# Nanobody variants against a Parabacteroides RelE/ParE toxin

The target is a type II toxin-antitoxin system RelE/ParE family toxin from Parabacteroides.

Target sequence: MTIKWSKSAKKDLDNIYDFYSNHSEMLATKIYNSLIDDADRLLQFPFMAPKELLLTDEAKEYRSLISNKHYKIIYYVKRNTIRIAAVWDCRQNTKRLKKLFNH

Starting nanobody, numbered sequentially along the chain: EVQLLESGGGLVQPGGSLRLSCAASGFTFRTSAMSWVRQAPGKGPEWVSGITGRIDNEYYADSVKGRFTISRDNSKNTLYLQMNSLRAEDTAVYYCAKALRPRSVENIDYRGQGTLVTVSS

Folding the sequences together gives this model.
Amino acid sequence: MTIKWSKSAKKDLDNIYDFYSNHSEMLATKIYNSLIDDADRLLQFPFMAPKELLLTDEAKEYRSLISNKHYKIIYYVKRNTIRIAAVWDCRQNTKRLKKLFNH
Amino acid sequence: EVQLLESGGGLVQPGGSLRLSCAASGFTFRTSAMSWVRQAPGKGPEWVSGITGRIDNEYYADSVKGRFTISRDNSKNTLYLQMNSLRAEDTAVYYCAKALRPRSVENIDYRGQGTLVTVSS
Repeated sequence: MTIKWSKSAKKDLDNIYDFYSNHSEMLATKIYNSLIDDADRLLQFPFMAPKELLLTDEAKEYRSLISNKHYKIIYYVKRNTIRIAAVWDCRQNTKRLKKLFNH
Repeated sequence: EVQLLESGGGLVQPGGSLRLSCAASGFTFRTSAMSWVRQAPGKGPEWVSGITGRIDNEYYADSVKGRFTISRDNSKNTLYLQMNSLRAEDTAVYYCAKALRPRSVENIDYRGQGTLVTVSS
């Protein structure tokens, strides 16, 4: 079982880092590493997070893992690979989430 | 003690290729952001490329995008820069750097002594 971060998800991590680094580089580093640590738990428990009901897709079954209180690590499992599709701030409008993944 | 040792520089013709290496020690390499910075004679430092720790997200300056490839080998604590399609404006001393952010010169904790790359006919 391996983890692959999509280009979009890597950009989400960068944006989150940049947001906190304006306040504290130490805090930004802590949150960045914590998001990755939480995602790494999926290697042992790929289906630990519930299905993301707002992201119905005929080809993919998205799941969302809560991290750092405010973030969803949105992923699916394909063959032997955990694919991280996005890191989403759960306080954002849910229509925006659907738009990122197709309506 | 953080140590960074660059190698692989030299003289090469335009259109040629070089691979730079940086041997790192004295810190947890796998989790650290790393970058390449270059300094041409009489100019300030220019960020070239960076790579995050852990997930190895790669970043490139527009001037090198598509020509240079950053990579790392965590088993050897070594950072690499594959430089293809070299141009005269790539002539500089290239520094390996341990950075807080992979995309900025402003947050470099440490850098090596550098390796000279000369691109000339």

All structures and binding effects described here are computed, not measured.

## CDR3 and the target's Tyr17 to Glu25

The first variant puts proline in place of the binder's Leu100, glutamine in place of Arg101 and leucine in place of Arg103. Leu100 touches target Tyr17 and Glu25, while the arginines form salt bridges with target Glu25 and Asp18, respectively. The variant is predicted to bind worse, so the starting nanobody remains the working design. No reliable pose emerges; lost charge pairing and a loop constrained by proline are both possible causes.

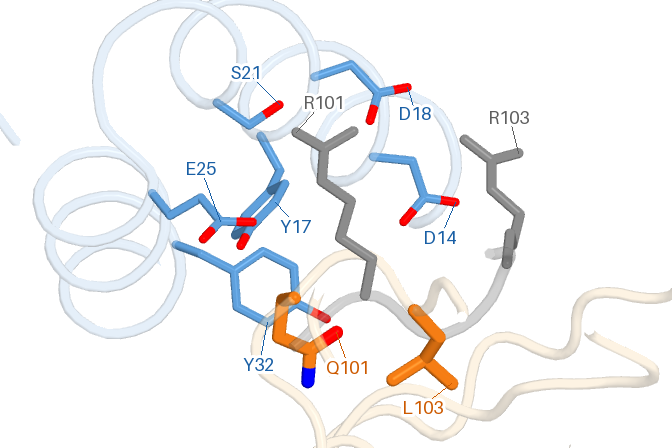
Glutamine and leucine in place of Arg101 and Arg103, with old side chains gray, new ones orange and target residues, including Asp18 and Glu25, blue. The close-ups each come from a single predicted structure, whose polar contacts are dashed; the description keeps to bonds found in a majority of the models.

## CDR2 and the target's helices

Leucine goes in place of binder Arg54, which pairs with target Asp37 and Asp40, rests against Ile36 and hydrogen-bonds to the Asn33 backbone. The mutation is predicted to be harmful and is dropped. The binder's placement becomes uncertain, plausibly because leucine cannot pair with the two aspartates.

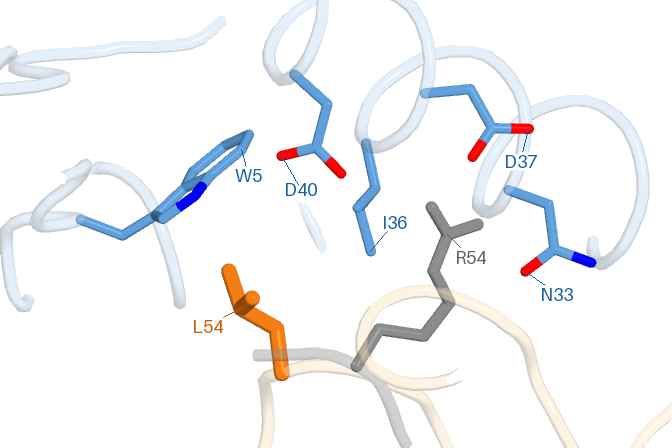
Leucine in place of Arg54, with target Asn33, Ile36, Asp37 and Asp40.

Methionines go in place of binder Thr52, which hydrogen-bonds to target Tyr32, and Gly53, which only grazes it. This variant is superior by the score and becomes the working design. Both methionines lie against target Tyr17 and Tyr32; Met53 also reaches target Thr29 and makes a backbone hydrogen bond to Tyr32. Flexible nonpolar side chains probably cover these aromatic rings well, though neither mutation can be credited separately.

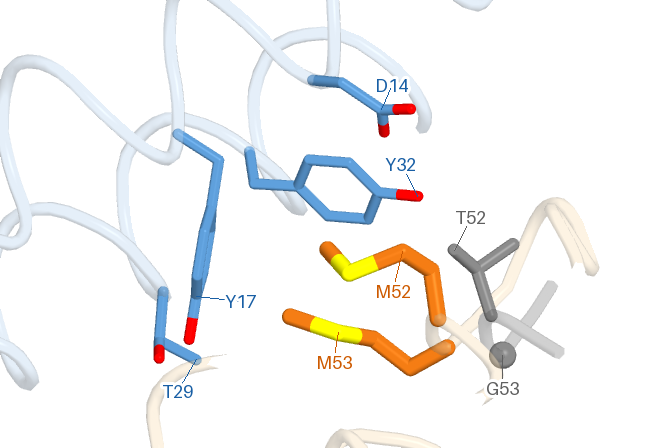
Methionines in place of Thr52 and Gly53, with target Tyr17, Thr29 and Tyr32.

The next variant has threonine in place of binder Arg54, isoleucine in place of Asn57 and leucine in place of Arg101. On the target, Arg54 holds Asp37 and Asp40, Asn57 hydrogen-bonds to Asp14 and the Lys10 backbone, and Arg101 now bonds to Asn22. Predicted binding is far worse, and the variant is discarded. It yields no dependable pose, perhaps because three polar attachments disappear together.

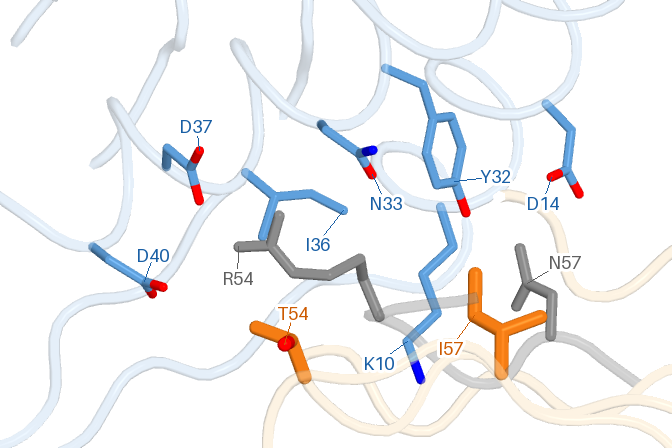
Threonine and isoleucine in place of Arg54 and Asn57, with target Lys10, Asp14, Asp37 and Asp40.

Lysine goes in place of binder Tyr59, a hydrogen-bond partner of target Asp14. The mutation is predicted to be helpful and is kept. Lys59 forms a salt bridge with the same aspartate, suggesting that this acidic spot prefers a positive charge to a neutral hydroxyl.

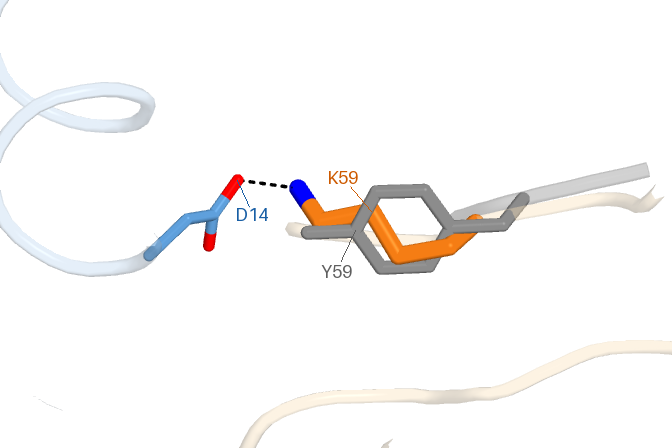
Lysine in place of Tyr59, with target Asp14.

Next comes tryptophan in place of binder Asn57, which also hydrogen-bonds to target Asp14. The variant is predicted to bind better and takes over as the working design. Trp57 spreads across target Lys7, Lys10, Lys11 and Asp14. Lysines have long hydrocarbon stems, which likely give the broad ring a surface to rest on.

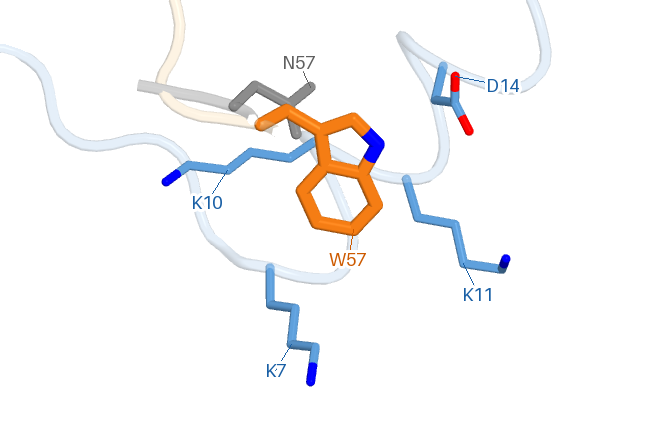
Tryptophan in place of Asn57, with target Lys7, Lys10, Lys11 and Asp14.

## CDR2 and CDR3 across the site

This variant combines leucine in place of binder Arg54 with arginines in place of Trp57 and Leu100. On the target, the old residues meet the Asp37 and Asp40 pair, the lysine patch and Tyr17, respectively. It is inferior by the score and is set aside. The binder docks differently: Leu54 sits against target Trp5, Lys10 and Leu13, Arg57 pairs with target Asp14 and Asp18, and Arg100 brushes target Lys30. The new salt bridges apparently do not repay the contacts given up.

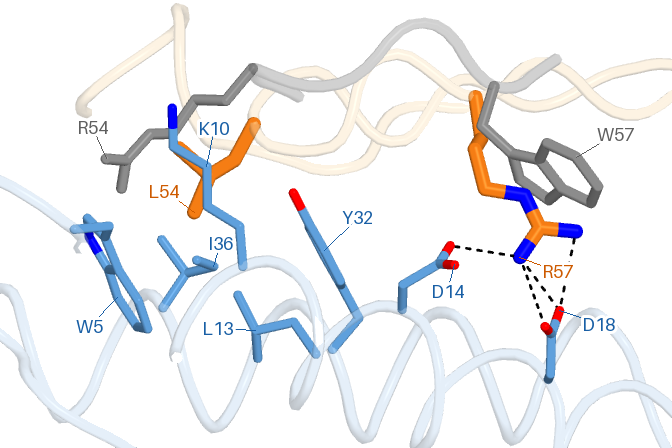
Leucine and arginine in place of Arg54 and Trp57, with the old binder laid onto the new pose and target Trp5, Lys10, Leu13, Asp14 and Asp18 shown.

Arginine goes in place of binder Ser104, which has no lasting contact with the target. The mutation is predicted to be harmful and is not kept. Arg104 has no lasting contact either, so the contacts leave this result unexplained.

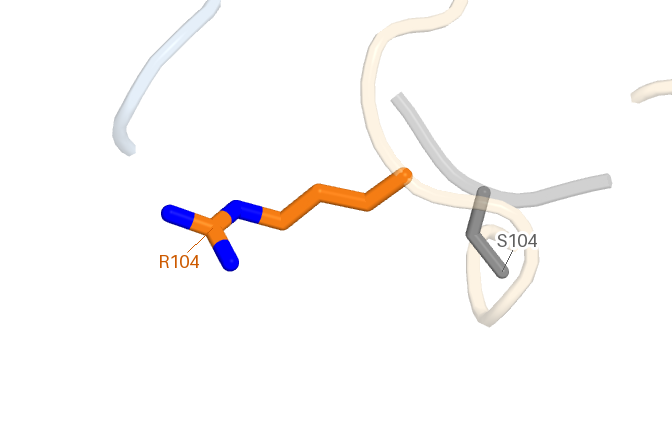
Arginine in place of Ser104, with no target residue near enough to draw.

Asparagine in place of binder Arg54 comes with histidine in place of Arg101. Arg54 bridges to target Asp37 and Asp40, and Arg101 now bridges to target Asp14 and Asp18. The variant is far inferior by the score and is dropped. Its pose cannot be settled, possibly because shorter, largely neutral side chains serve these acidic patches poorly.

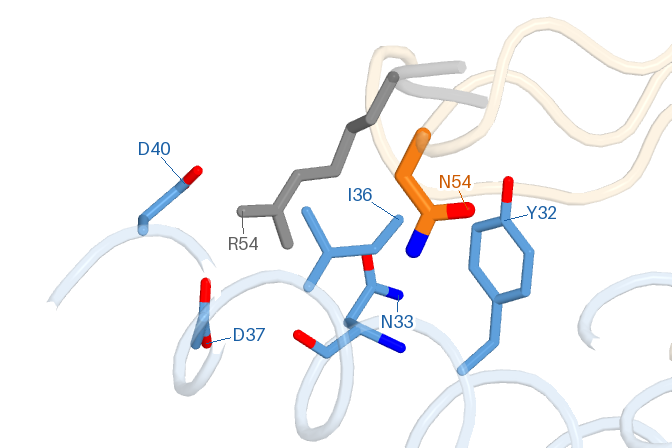
Asparagine in place of Arg54, laid onto the earlier design's pose, with target Asn33, Asp37 and Asp40.

Serine goes in place of binder Leu100, which leans on target Tyr17. The mutation is predicted to be harmless but brings no clear gain, so the working design keeps leucine. Ser100 still meets Tyr17, and binder Lys59 gains a salt bridge to target Asp18 as binder Arg101 loses one to target Asp14. Leucine's bulk seems unnecessary here.

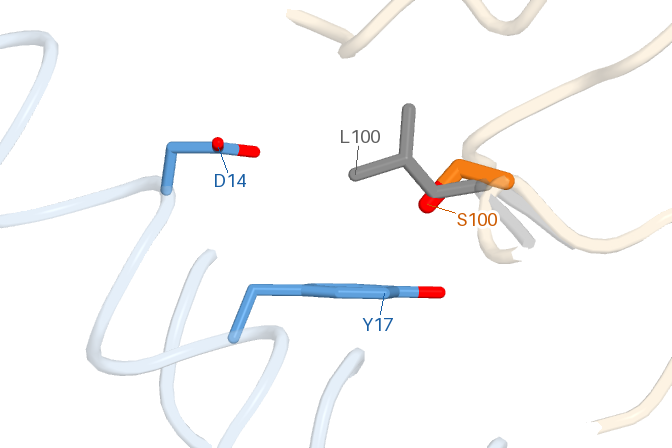
Serine in place of Leu100, with target Asp14 and Tyr17.

Glycines go in place of binder Met53, which contacts target Tyr17, Thr29 and Tyr32, and binder Arg103, which skims target Ser21 and Asn22. The variant is predicted to bind far worse and is rejected. The pose shifts, Gly53 holds no steady contact, Gly103 touches the target only lightly, and binder Met52 leaves Tyr17. Lost methionine packing is a likely cause, although two glycines may also loosen the loops.

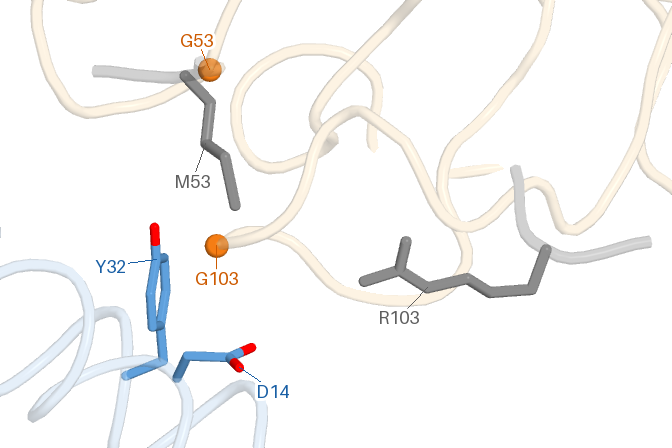
Glycines in place of Met53 and Arg103, with the old binder laid onto the new pose and target Asp14 and Tyr32 shown.

Alanine in place of binder Trp57 is paired with histidine in place of Ala99. Trp57 covers the target's lysine patch and Asp14, while Ala99 abuts target Glu25. The pair is predicted to be very harmful and is not retained. Ala57 scarcely reaches Asp14, and His99 scarcely meets Glu25. Losing the ring's broad coverage could explain this, but histidine may contribute.

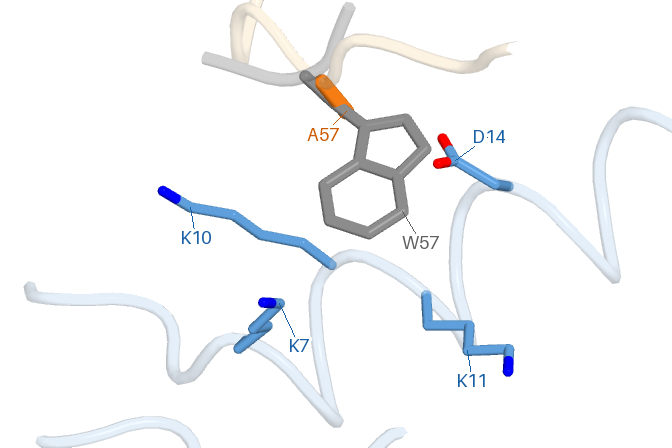
Alanine in place of Trp57, with target Lys7, Lys10, Lys11 and Asp14.

## CDR1 and its neighbouring loops

This variant carries glutamate in place of binder Thr31, lysine in place of Leu100 and asparagine in place of Arg103. On the target, Thr31 contacts Asn33, Leu100 contacts Tyr17, and Arg103 grazes Ser21 and Asn22. It is inferior by the score, and the working design stands. Glu31 lets go of Asn33, Lys100 touches target Tyr17 and Glu25, and Asn103 brushes target Asp18. Binder Asp109 also comes close to Glu25, so repulsion may add to the cost of the lost contact.

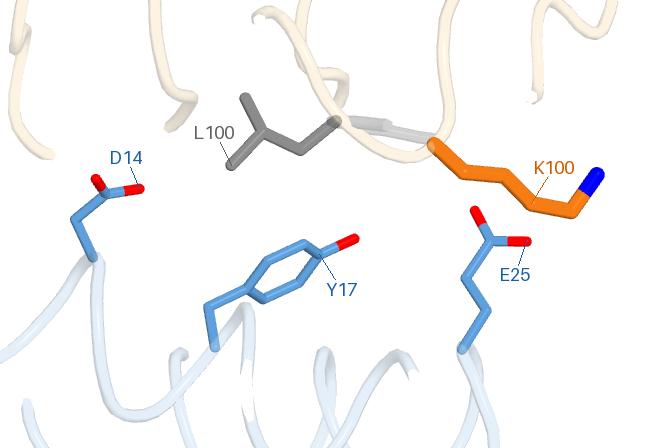
Lysine in place of Leu100, with target Asp14, Tyr17 and Glu25.

Leucine now goes in place of binder Thr31, with glycine in place of Ala99 and serine in place of Leu100. The old residues touch target Asn33, Glu25 and Tyr17, respectively. The variant is predicted to bind better, and all three mutations are carried forward. Leu31 preserves the packing and backbone hydrogen bond with Asn33, while Gly99 and Ser100 make only faint contact. Binder Trp57 gains a hydrogen bond to target Asp14, and Lys59 a salt bridge to target Asp18. Serine alone gives those same bonds without a predicted benefit, which suggests a role for position 31, position 99 or the combination.

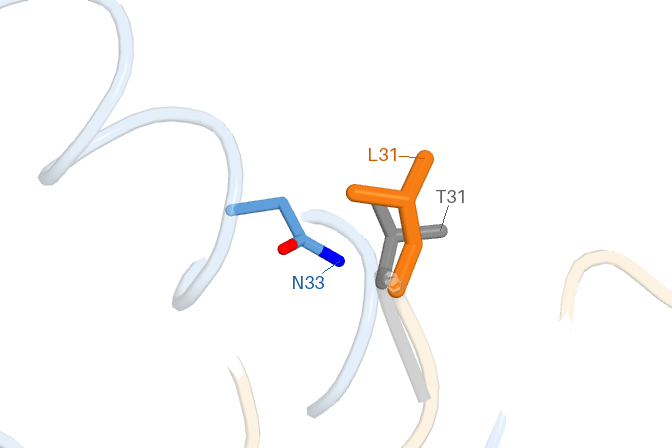
Leucine in place of Thr31, with target Asn33.

In CDR2, glutamine goes in place of Ile55, which nestles among target Trp5, Lys10 and Ile36. The variant is far inferior by the score, so isoleucine stays. Gln55 only grazes Trp5, and binder Met53 loses its backbone bond to target Tyr32. A polar amide probably suits this largely nonpolar patch poorly.

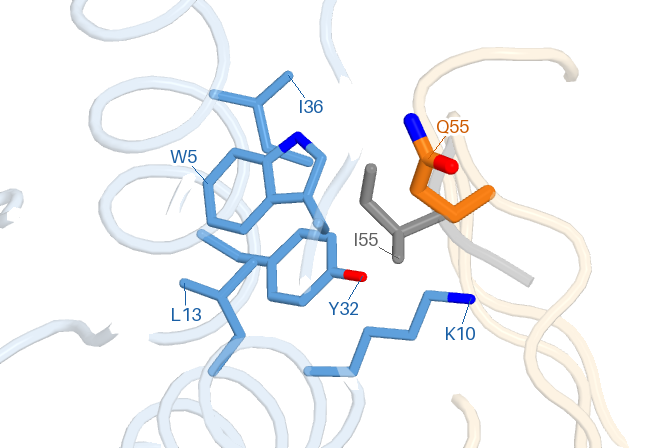
Glutamine in place of Ile55, with target Trp5, Lys10, Tyr32 and Ile36.

Glycine in place of binder Leu31 accompanies serine in place of Gly99. Leu31 holds target Asn33, and Gly99 lightly touches target Tyr17 and Glu25. The variant is predicted to bind worse and is dropped. Gly31 hardly meets target Thr29 and Asn33, and a new hydrogen bond from Ser99 to Glu25 apparently does not compensate.

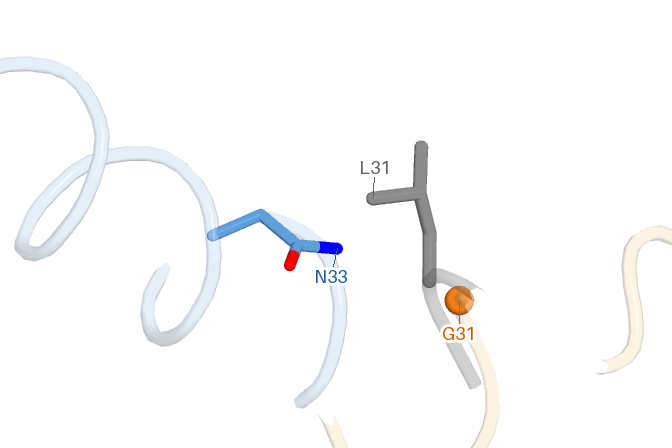
Glycine in place of Leu31, with target Asn33.

## The whole interface

The best design carries Leu31, Met52, Met53, Trp57, Lys59, Gly99 and Ser100. It is predicted to bind far better than the starting nanobody, and its interface is modelled with confidence.

Final sequence: EVQLLESGGGLVQPGGSLRLSCAASGFTFRLSAMSWVRQAPGKGPEWVSGIMMRIDWEKYADSVKGRFTISRDNSKNTLYLQMNSLRAEDTAVYYCAKGSRPRSVENIDYRGQGTLVTVSS

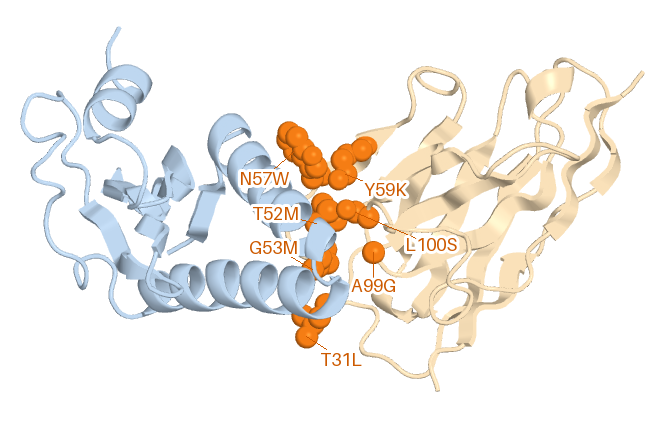
The whole final complex, with the target pale blue, the binder pale orange and side chains that differ from the start as orange spheres.

The predictions favor an interface carried mainly by CDR2. They favor positive side chains facing acidic patches: binder Arg54 at target Asp37 and Asp40, and binder Lys59 at target Asp14 and Asp18. Elsewhere in the loop they favor nonpolar bulk, with methionines at 52 and 53 around target Tyr17 and Tyr32, isoleucine at 55 against target Trp5 and Ile36, and tryptophan at 57 over target Lys10 and Lys11. Binder Leu31 against target Asn33 is favored together with Gly99, and position 100 tolerates leucine or serine.

The predictions argue against a polar amide at binder position 55, arginine at 104 and replacing Arg54, since every variant lacking it fares worse. Shrinking Met53 or Trp57 also looks costly, though that evidence comes only from combined mutations.